Scientist: Which surface of the target, glutaredoxin from Barbavirus barba19A, does this nanobody cover?

The target sequence is: MMKVELYSASFCSNCDTLKKIFNEINIDYDIIDIDAQPELTQQNRIRSLPTTIITTENIRLVEVGCKNKVFWLDLFKELIKE

The starting nanobody is: QVQLQESGGGLVQAGGSLRLSCAASGSIGRIIYTDWDRQAPGKQRELVATIFSSGNIYYADSVKGRFTISRDNAKNTVYLQMNSLKPEDTAVYYCNAAVFESSGYGGTYWGQGTQVTVSS

Here is the predicted structure of the unmutated complex.
Amino acid sequence: MMKVELYSASFCSNCDTLKKIFNEINIDYDIIDIDAQPELTQQNRIRSLPTTIITTENIRLVEVGCKNKVFWLDLFKELIKE
Amino acid sequence: QVQLQESGGGLVQAGGSLRLSCAASGSIGRIIYTDWDRQAPGKQRELVATIFSSGNIYYADSVKGRFTISRDNAKNTVYLQMNSLKPEDTAVYYCNAAVFESSGYGGTYWGQGTQVTVSS
């Protein structure tokens, strides 16, 4: 139901940290490499890394930066209530 | 749609204080969270503080003990009280929020930023 897309690049250490967090909390996500998909990156106006886009039928959230584990747990908890 | 407006920025001496405001208006159903971020010239935007609808609050390590985020739900306004300011706090401060609109649509919204300059 929920689609999580993590915009990333190979040089981005904070992106690696965020991948680790998502794996620890068991979130399914797709990695979007900004060099491999520049048109999608431009269309979604990605201006810093990491950036996570969360989409459902009625939701589109854009989360900028490598926020910590408790932030993500709280966010996903709020999204599940919907 | 939802609009966010920051205010309260300015020039302040080191050791001083400022209070930033982020007022939300428009078709607001429920605010999930509000962030304050900052971006100094030549640097990436970084998270400063978050307040969730639950009341849970998170701070970046660099501001813990000096900055306080709070919320006035009657005014749909989030505040950032910044005490003991240092020159390295100089940046454009942005608020952003994840909001369920009155229509049921959920999205992320950003303000245009307010400049904070801390002189030594």

Colleague: It covers the target's loop and strand from Asn58 to Glu63 and a helix face bearing Phe71, Asp74, Leu75 and Glu78, a hydrophobic patch bordered by acids. All structures and outcomes here are predicted rather than measured. Numbering runs sequentially along each chain and follows no antibody scheme.

Scientist: What happens with Tyr33 to Ala in CDR1, Ser53 to Tyr in CDR2 and Gly106 to Ile in CDR3?

Colleague: That variant ranks worse than the start. Originally, Tyr33 hydrogen-bonds to the target's Glu63 and rests against its Phe71 and Leu75, Ser53 bonds to its Glu78, and Gly106 pairs backbone to backbone with its Asn58 and Arg60. The variant cannot be placed reliably, and no single substitution can be blamed.

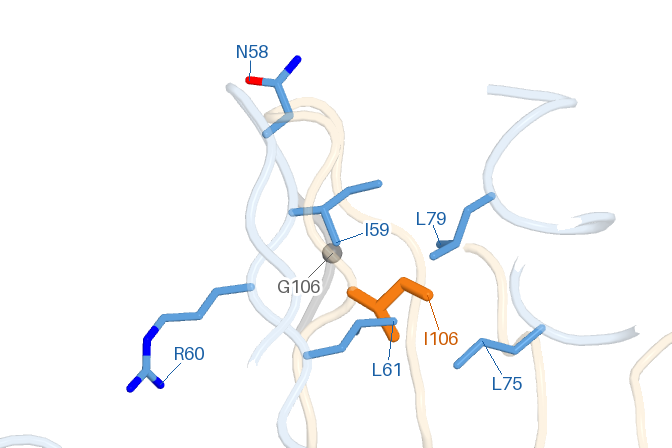
Gly106 to Ile, overlaid on the earlier pose near target Asn58 and Arg60, with the old residue gray, the new orange and the target's residues blue. Here and below, any dashes link polar atoms that lie close in one sampled model; only those that persist from model to model count as bonds in the text.

Scientist: And Ser53 to Gly alone?

Colleague: It ranks about the same, so the start remains the current lead. The hydrogen bond to the target's Glu78 goes with the hydroxyl, and glycine makes no lasting contact, which suggests that bond is dispensable.

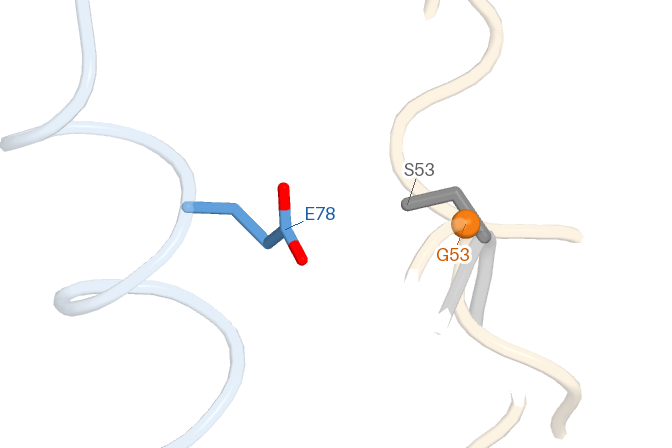
Ser53 to Gly beside target Glu78.

Scientist: What about Tyr33 to Ile, with Tyr105 to Ser and Gly106 to Glu in CDR3?

Colleague: This ranks worse. It removes Tyr33's hydrogen-bonding group and the Tyr105 ring that lies against the target's Asn58, and gives the backbone-paired glycine a side chain. Any of these could matter, but no dependable pose emerges to distinguish them.

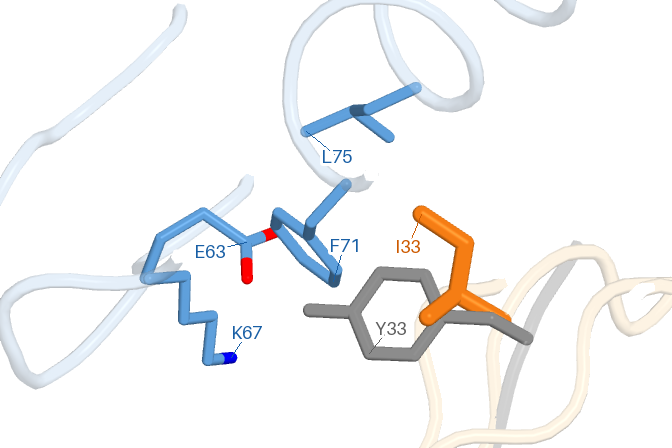
Tyr33 to Ile, overlaid on the earlier pose near target Glu63, Phe71 and Leu75.

Scientist: How about Thr50 to Arg in CDR2, with Tyr105 to Ser and Gly107 to Phe in CDR3?

Colleague: The ranking hardly moves, and the lead stays. In the start, Thr50 sits against the target's Phe71, Tyr105 meets its Asn58, and Gly107 grazes its Arg60 and Leu61. The variant's placement is uncertain, so contacts cannot explain the tie.

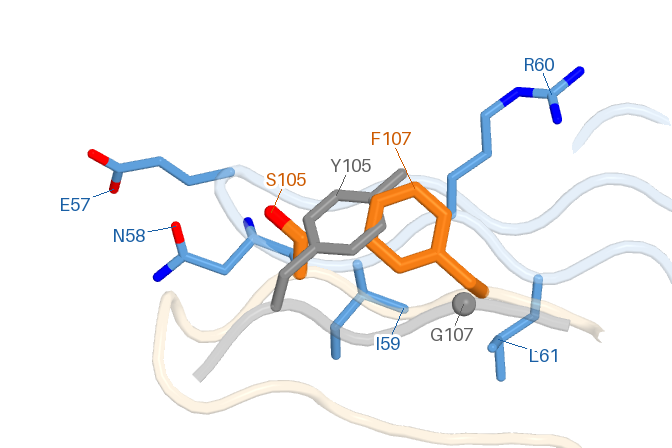
Tyr105 to Ser and Gly107 to Phe, overlaid on the earlier pose along target Glu57 to Leu61.

Scientist: What does Tyr58 to Lys do in CDR2?

Colleague: It ranks worse. The tyrosine covers the target's Val70 and Phe71 and hydrogen-bonds to its Asp74. A flexible lysine may be a poor replacement for that ring, though there is no trustworthy pose to show it.

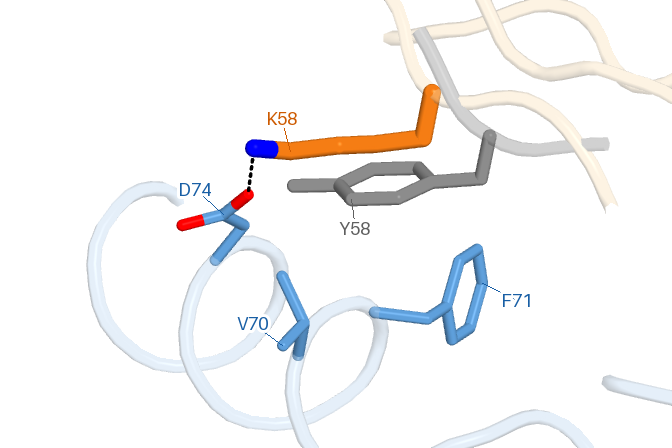
Tyr58 to Lys near target Val70, Phe71 and Asp74.

Scientist: And Thr108 to Asn in CDR3?

Colleague: That ranks far better and becomes the current lead. Asparagine keeps threonine's hydrogen bond to the backbone of the target's Val62, while adding packing against its Leu61 and a hydrogen bond to its Glu63. The amide's longer reach probably suits this strand. Elsewhere, the binder's Arg30 and Tyr58 gain bonds to the target's backbone, while framework Leu47 and Trp110 lose their contacts.

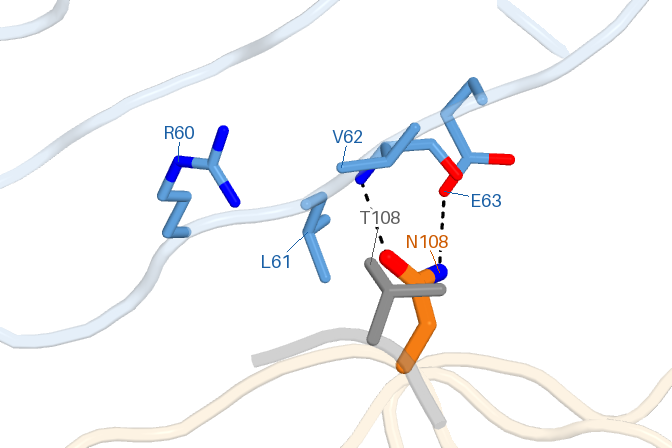
Thr108 to Asn beside target Leu61, Val62 and Glu63.

Scientist: On that lead, how does Tyr58 to His fare?

Colleague: It ranks worse. Here tyrosine lies against the target's Val70 and Phe71 and bonds to the Val70 backbone. Histidine still touches Val70 and bonds to the target's Asp74, but that apparently does not repay losing the other contacts.

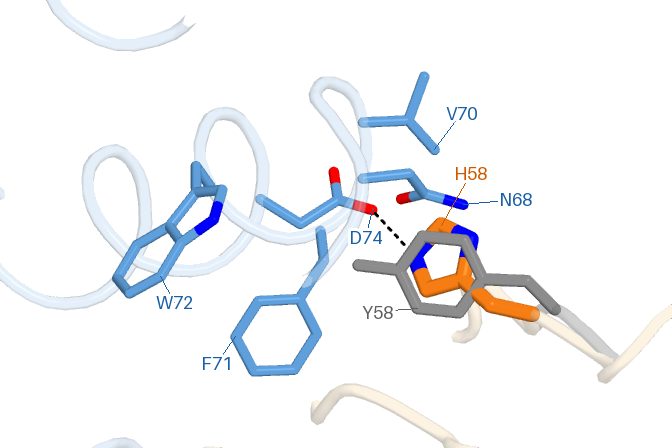
Tyr58 to His near target Val70, Phe71 and Asp74.

Scientist: What about Tyr33 to Lys?

Colleague: This one ranks better, so Lys33 joins Asn108 in the current lead. The hydrogen bond to the target's Glu63 becomes a salt bridge, and packing against its Phe71 and Leu75 survives, although the binder's Asn108 gives up its own bond to Glu63. Lysine plausibly fits because it offers a hydrocarbon stem to the patch and a positive tip to the acid.

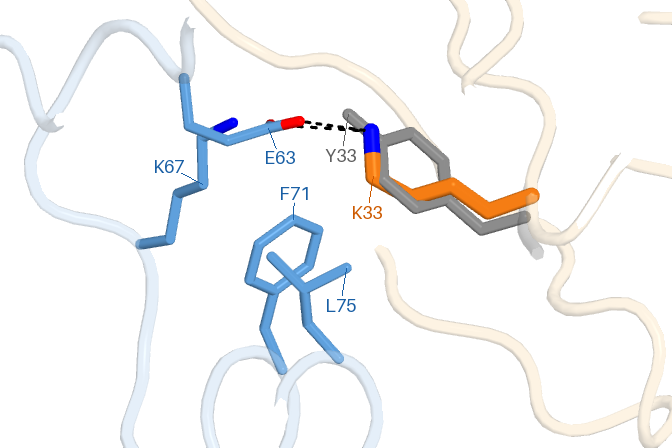
Tyr33 to Lys among target Glu63, Phe71 and Leu75.

Scientist: Suppose Ile32 to Leu in CDR1 comes with Ile57 to Lys and Tyr58 to Leu in CDR2?

Colleague: Together they rank worse. Ile32 touches the target's Glu78 and Leu79, whereas Leu32 keeps only Leu79. Binder position 57 has no stable contact either way, and Leu58 meets the target's Val70 as well as Phe71. The binder's Thr50 and Phe52 both come away from Phe71, a possible cost that cannot be traced to one substitution.

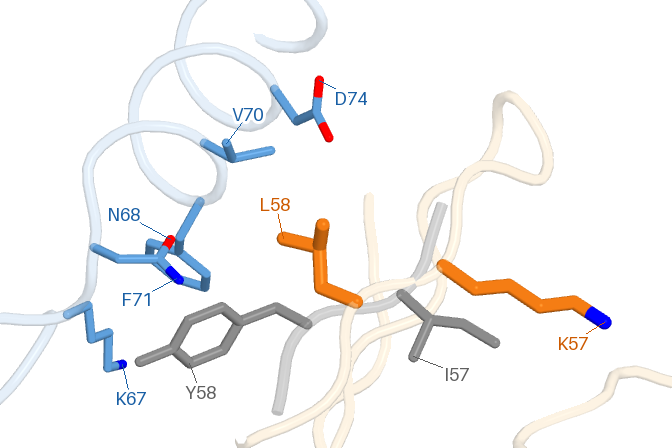
Tyr58 to Leu and Ile57 to Lys, with target Val70, Phe71 and Asp74.

Scientist: And Thr50 to Leu?

Colleague: Leucine ranks worse. Both side chains rest against the target's Phe71, so the contacts leave the drop unexplained.

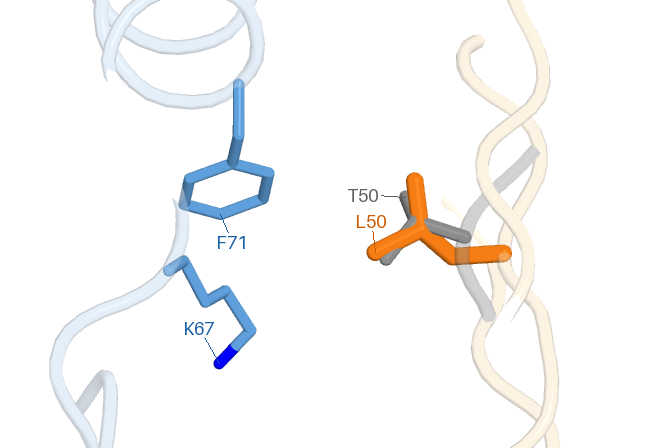
Thr50 to Leu near target Lys67 and Phe71.

Scientist: What comes of Ile32 to Asn?

Colleague: The variant ranks far worse. Isoleucine nestles against the target's Glu78 and Leu79, while the asparagine variant has no reliable pose. Burying a polar amide there probably costs its bonds to water without supplying new partners.

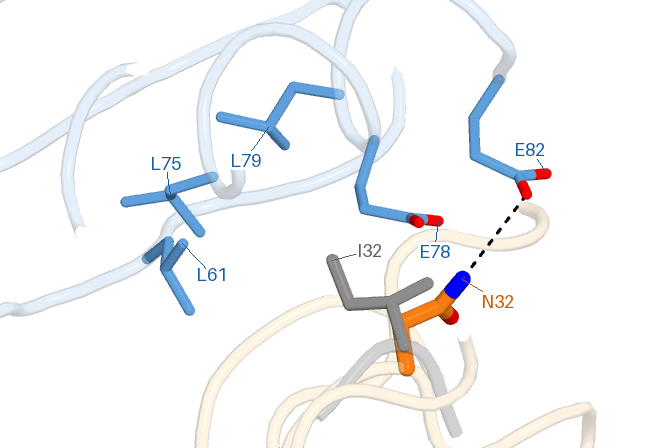
Ile32 to Asn near target Leu75, Glu78 and Leu79.

Scientist: How does Asn108 to Asp compare?

Colleague: It ranks far worse than the lead. Asparagine touches the target's Val62 and bonds to its backbone, whereas aspartate forms a salt bridge with the target's Arg47, outside the usual site. Aspartate lacks the amide's hydrogen-bond donor and would bring negative charge near the target's Glu63, either of which might disfavor the original arrangement.

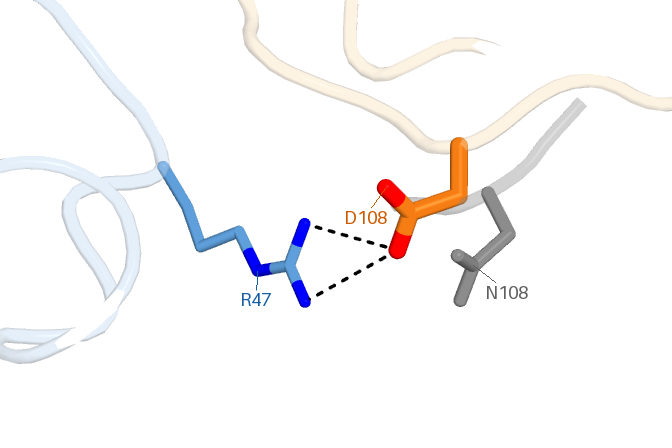
Asn108 to Asp with target Arg47, the old binder overlaid on the new pose.

Scientist: And Asn108 to Trp?

Colleague: That also ranks far worse. Tryptophan lies against the target's Leu61 and Val62 but loses the backbone hydrogen bond. The binder's Gly106 also loses its bond to target Arg60, and its Lys33 and Ala98 lose some packing, suggesting that the bulky ring disturbs the wider fit.

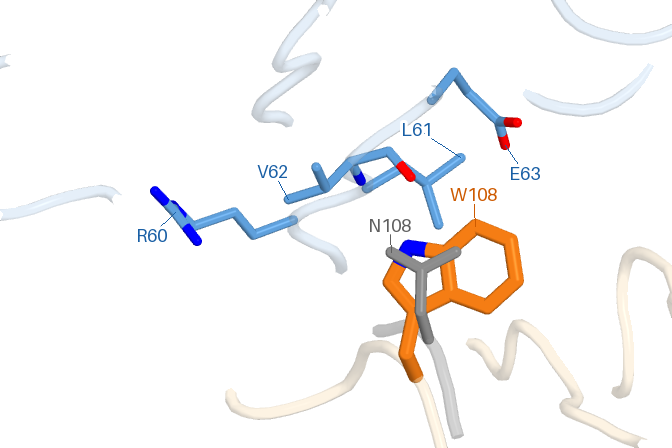
Asn108 to Trp along target Arg60 to Glu63.

Scientist: What about Ile32 to Leu, with Val99 to Met and Phe100 to Asp in CDR3?

Colleague: It ranks about level with the lead and is not kept. This time Leu32 holds both the target's Glu78 and Leu79. Binder position 99 only brushes target Ile59 either way. Asp100 gives up most of phenylalanine's packing against the target's Asn58, Ile59, Leu79 and Glu82, perhaps offset by new bonds from the binder's Arg30 and Ser54 to target Glu78.

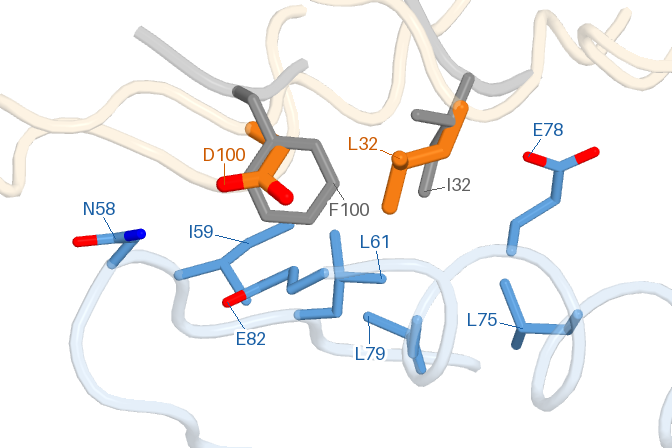
Phe100 to Asp and Ile32 to Leu near target Asn58, Ile59, Glu78 and Leu79.

Scientist: And Tyr58 to His, with Glu101 to Leu and Tyr105 to Ile in CDR3?

Colleague: The combination ranks better, and all three enter the current lead. Ile105 settles against the target's Asn58 and Ile59, where Tyr105 no longer holds a steady contact. His58 leaves the target's Phe71 and just skims its Asn68, while binder position 101 has no lasting contact before or after. The new packing may help, as may removing an acid when the target site is acidic, but neither is isolated. Histidine alone ranks worse on an earlier lead, so it may simply be carried along.

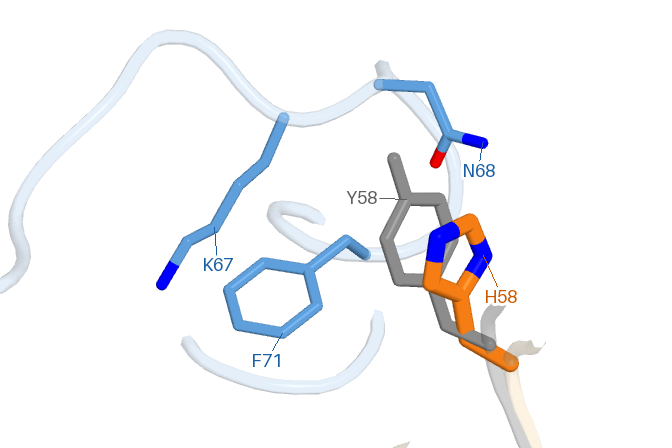
Tyr58 to His near target Lys67, Asn68 and Phe71.

Scientist: What does Ala98 to Gly do in CDR3?

Colleague: The rank is essentially unchanged, and alanine stays. Its methyl group sits against the target's Leu61, which glycine scarcely reaches, so that contact seems to matter little by itself.

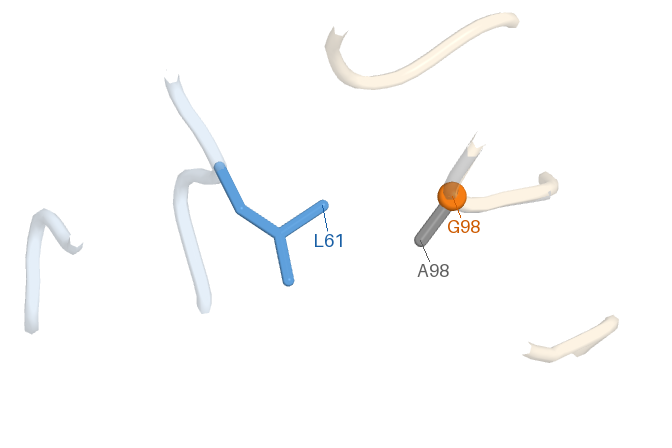
Ala98 to Gly beside target Leu61.

Scientist: How about Gly106 to Met?

Colleague: It ranks far worse. The backbone bonds to the target's Asn58 and Arg60 persist, and methionine adds packing against its Ile59, Leu61 and Leu79. However, the binder's Ala98 leaves target Leu61, its Phe100 leaves target Asn58, and its Arg30 loses a backbone bond. Crowding is plausible, though the contacts do not fully explain so large a drop.

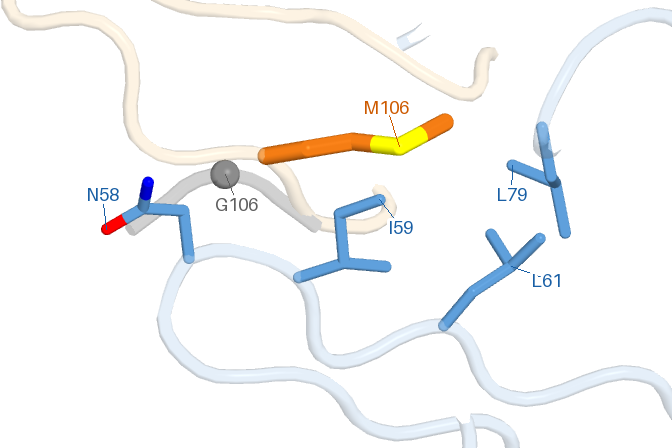
Gly106 to Met among target Asn58, Ile59, Leu61 and Leu79.

Scientist: And Arg30 to Lys in CDR1?

Colleague: The two rank about the same, so arginine stays. Lysine keeps the salt bridge to the target's Glu78, adds one to its Glu82 and avoids its like-charged Lys81, but loses the bond to the Glu78 backbone. Either positive side chain seems to serve.

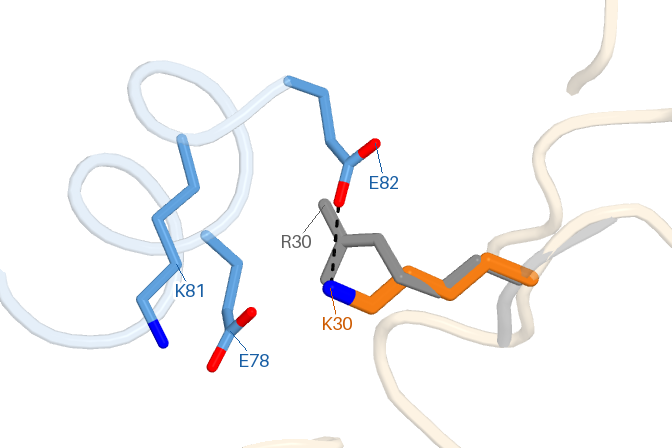
Arg30 to Lys near target Glu78, Lys81 and Glu82.

Scientist: Which design is best overall?

Colleague: The one carrying Tyr33 to Lys, Tyr58 to His, Glu101 to Leu, Tyr105 to Ile and Thr108 to Asn. It ranks far better than the start, and its interface is predicted with confidence.

Its sequence is: QVQLQESGGGLVQAGGSLRLSCAASGSIGRIIKTDWDRQAPGKQRELVATIFSSGNIHYADSVKGRFTISRDNAKNTVYLQMNSLKPEDTAVYYCNAAVFLSSGIGGNYWGQGTQVTVSS

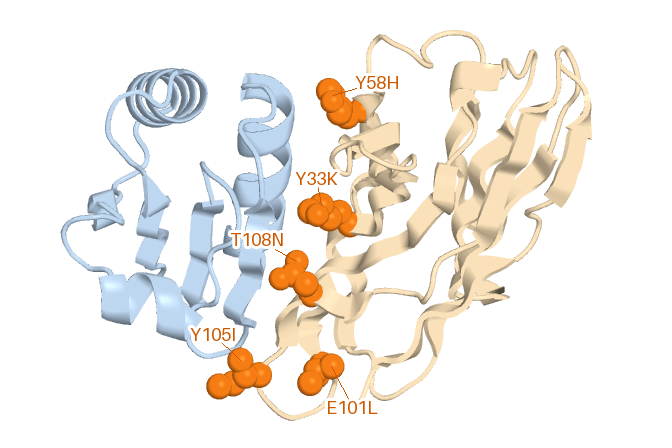
The final complex, with the target pale blue, the binder pale orange and the side chains that differ from the start as orange spheres.

Scientist: So what does this target want from a binder?

Colleague: Along the target's strand, the predictions favor hydrogen bonds to its backbone, from Gly106 and the neutral amide of Asn108. They favor Lys33, which pairs with the target's Glu63 while covering its Phe71 and Leu75. Against the helix, the favored binder offers hydrophobic Ile32, compact Thr50 and a positive charge at 30. Its Phe52 and Asn56 also contact the helix, and its Ile105 meets the target's Asn58 and Ile59, though their individual worth is unknown.

The predictions argue against an acid or a large ring at binder position 108, bulk at 106, a polar amide at 32 and leucine at 50. Replacing Tyr58 alone with lysine or histidine is also disfavored, whereas Ser53 and Ala98 tolerate trimming. Extra packing appears to be a poor trade when it displaces neighboring contacts.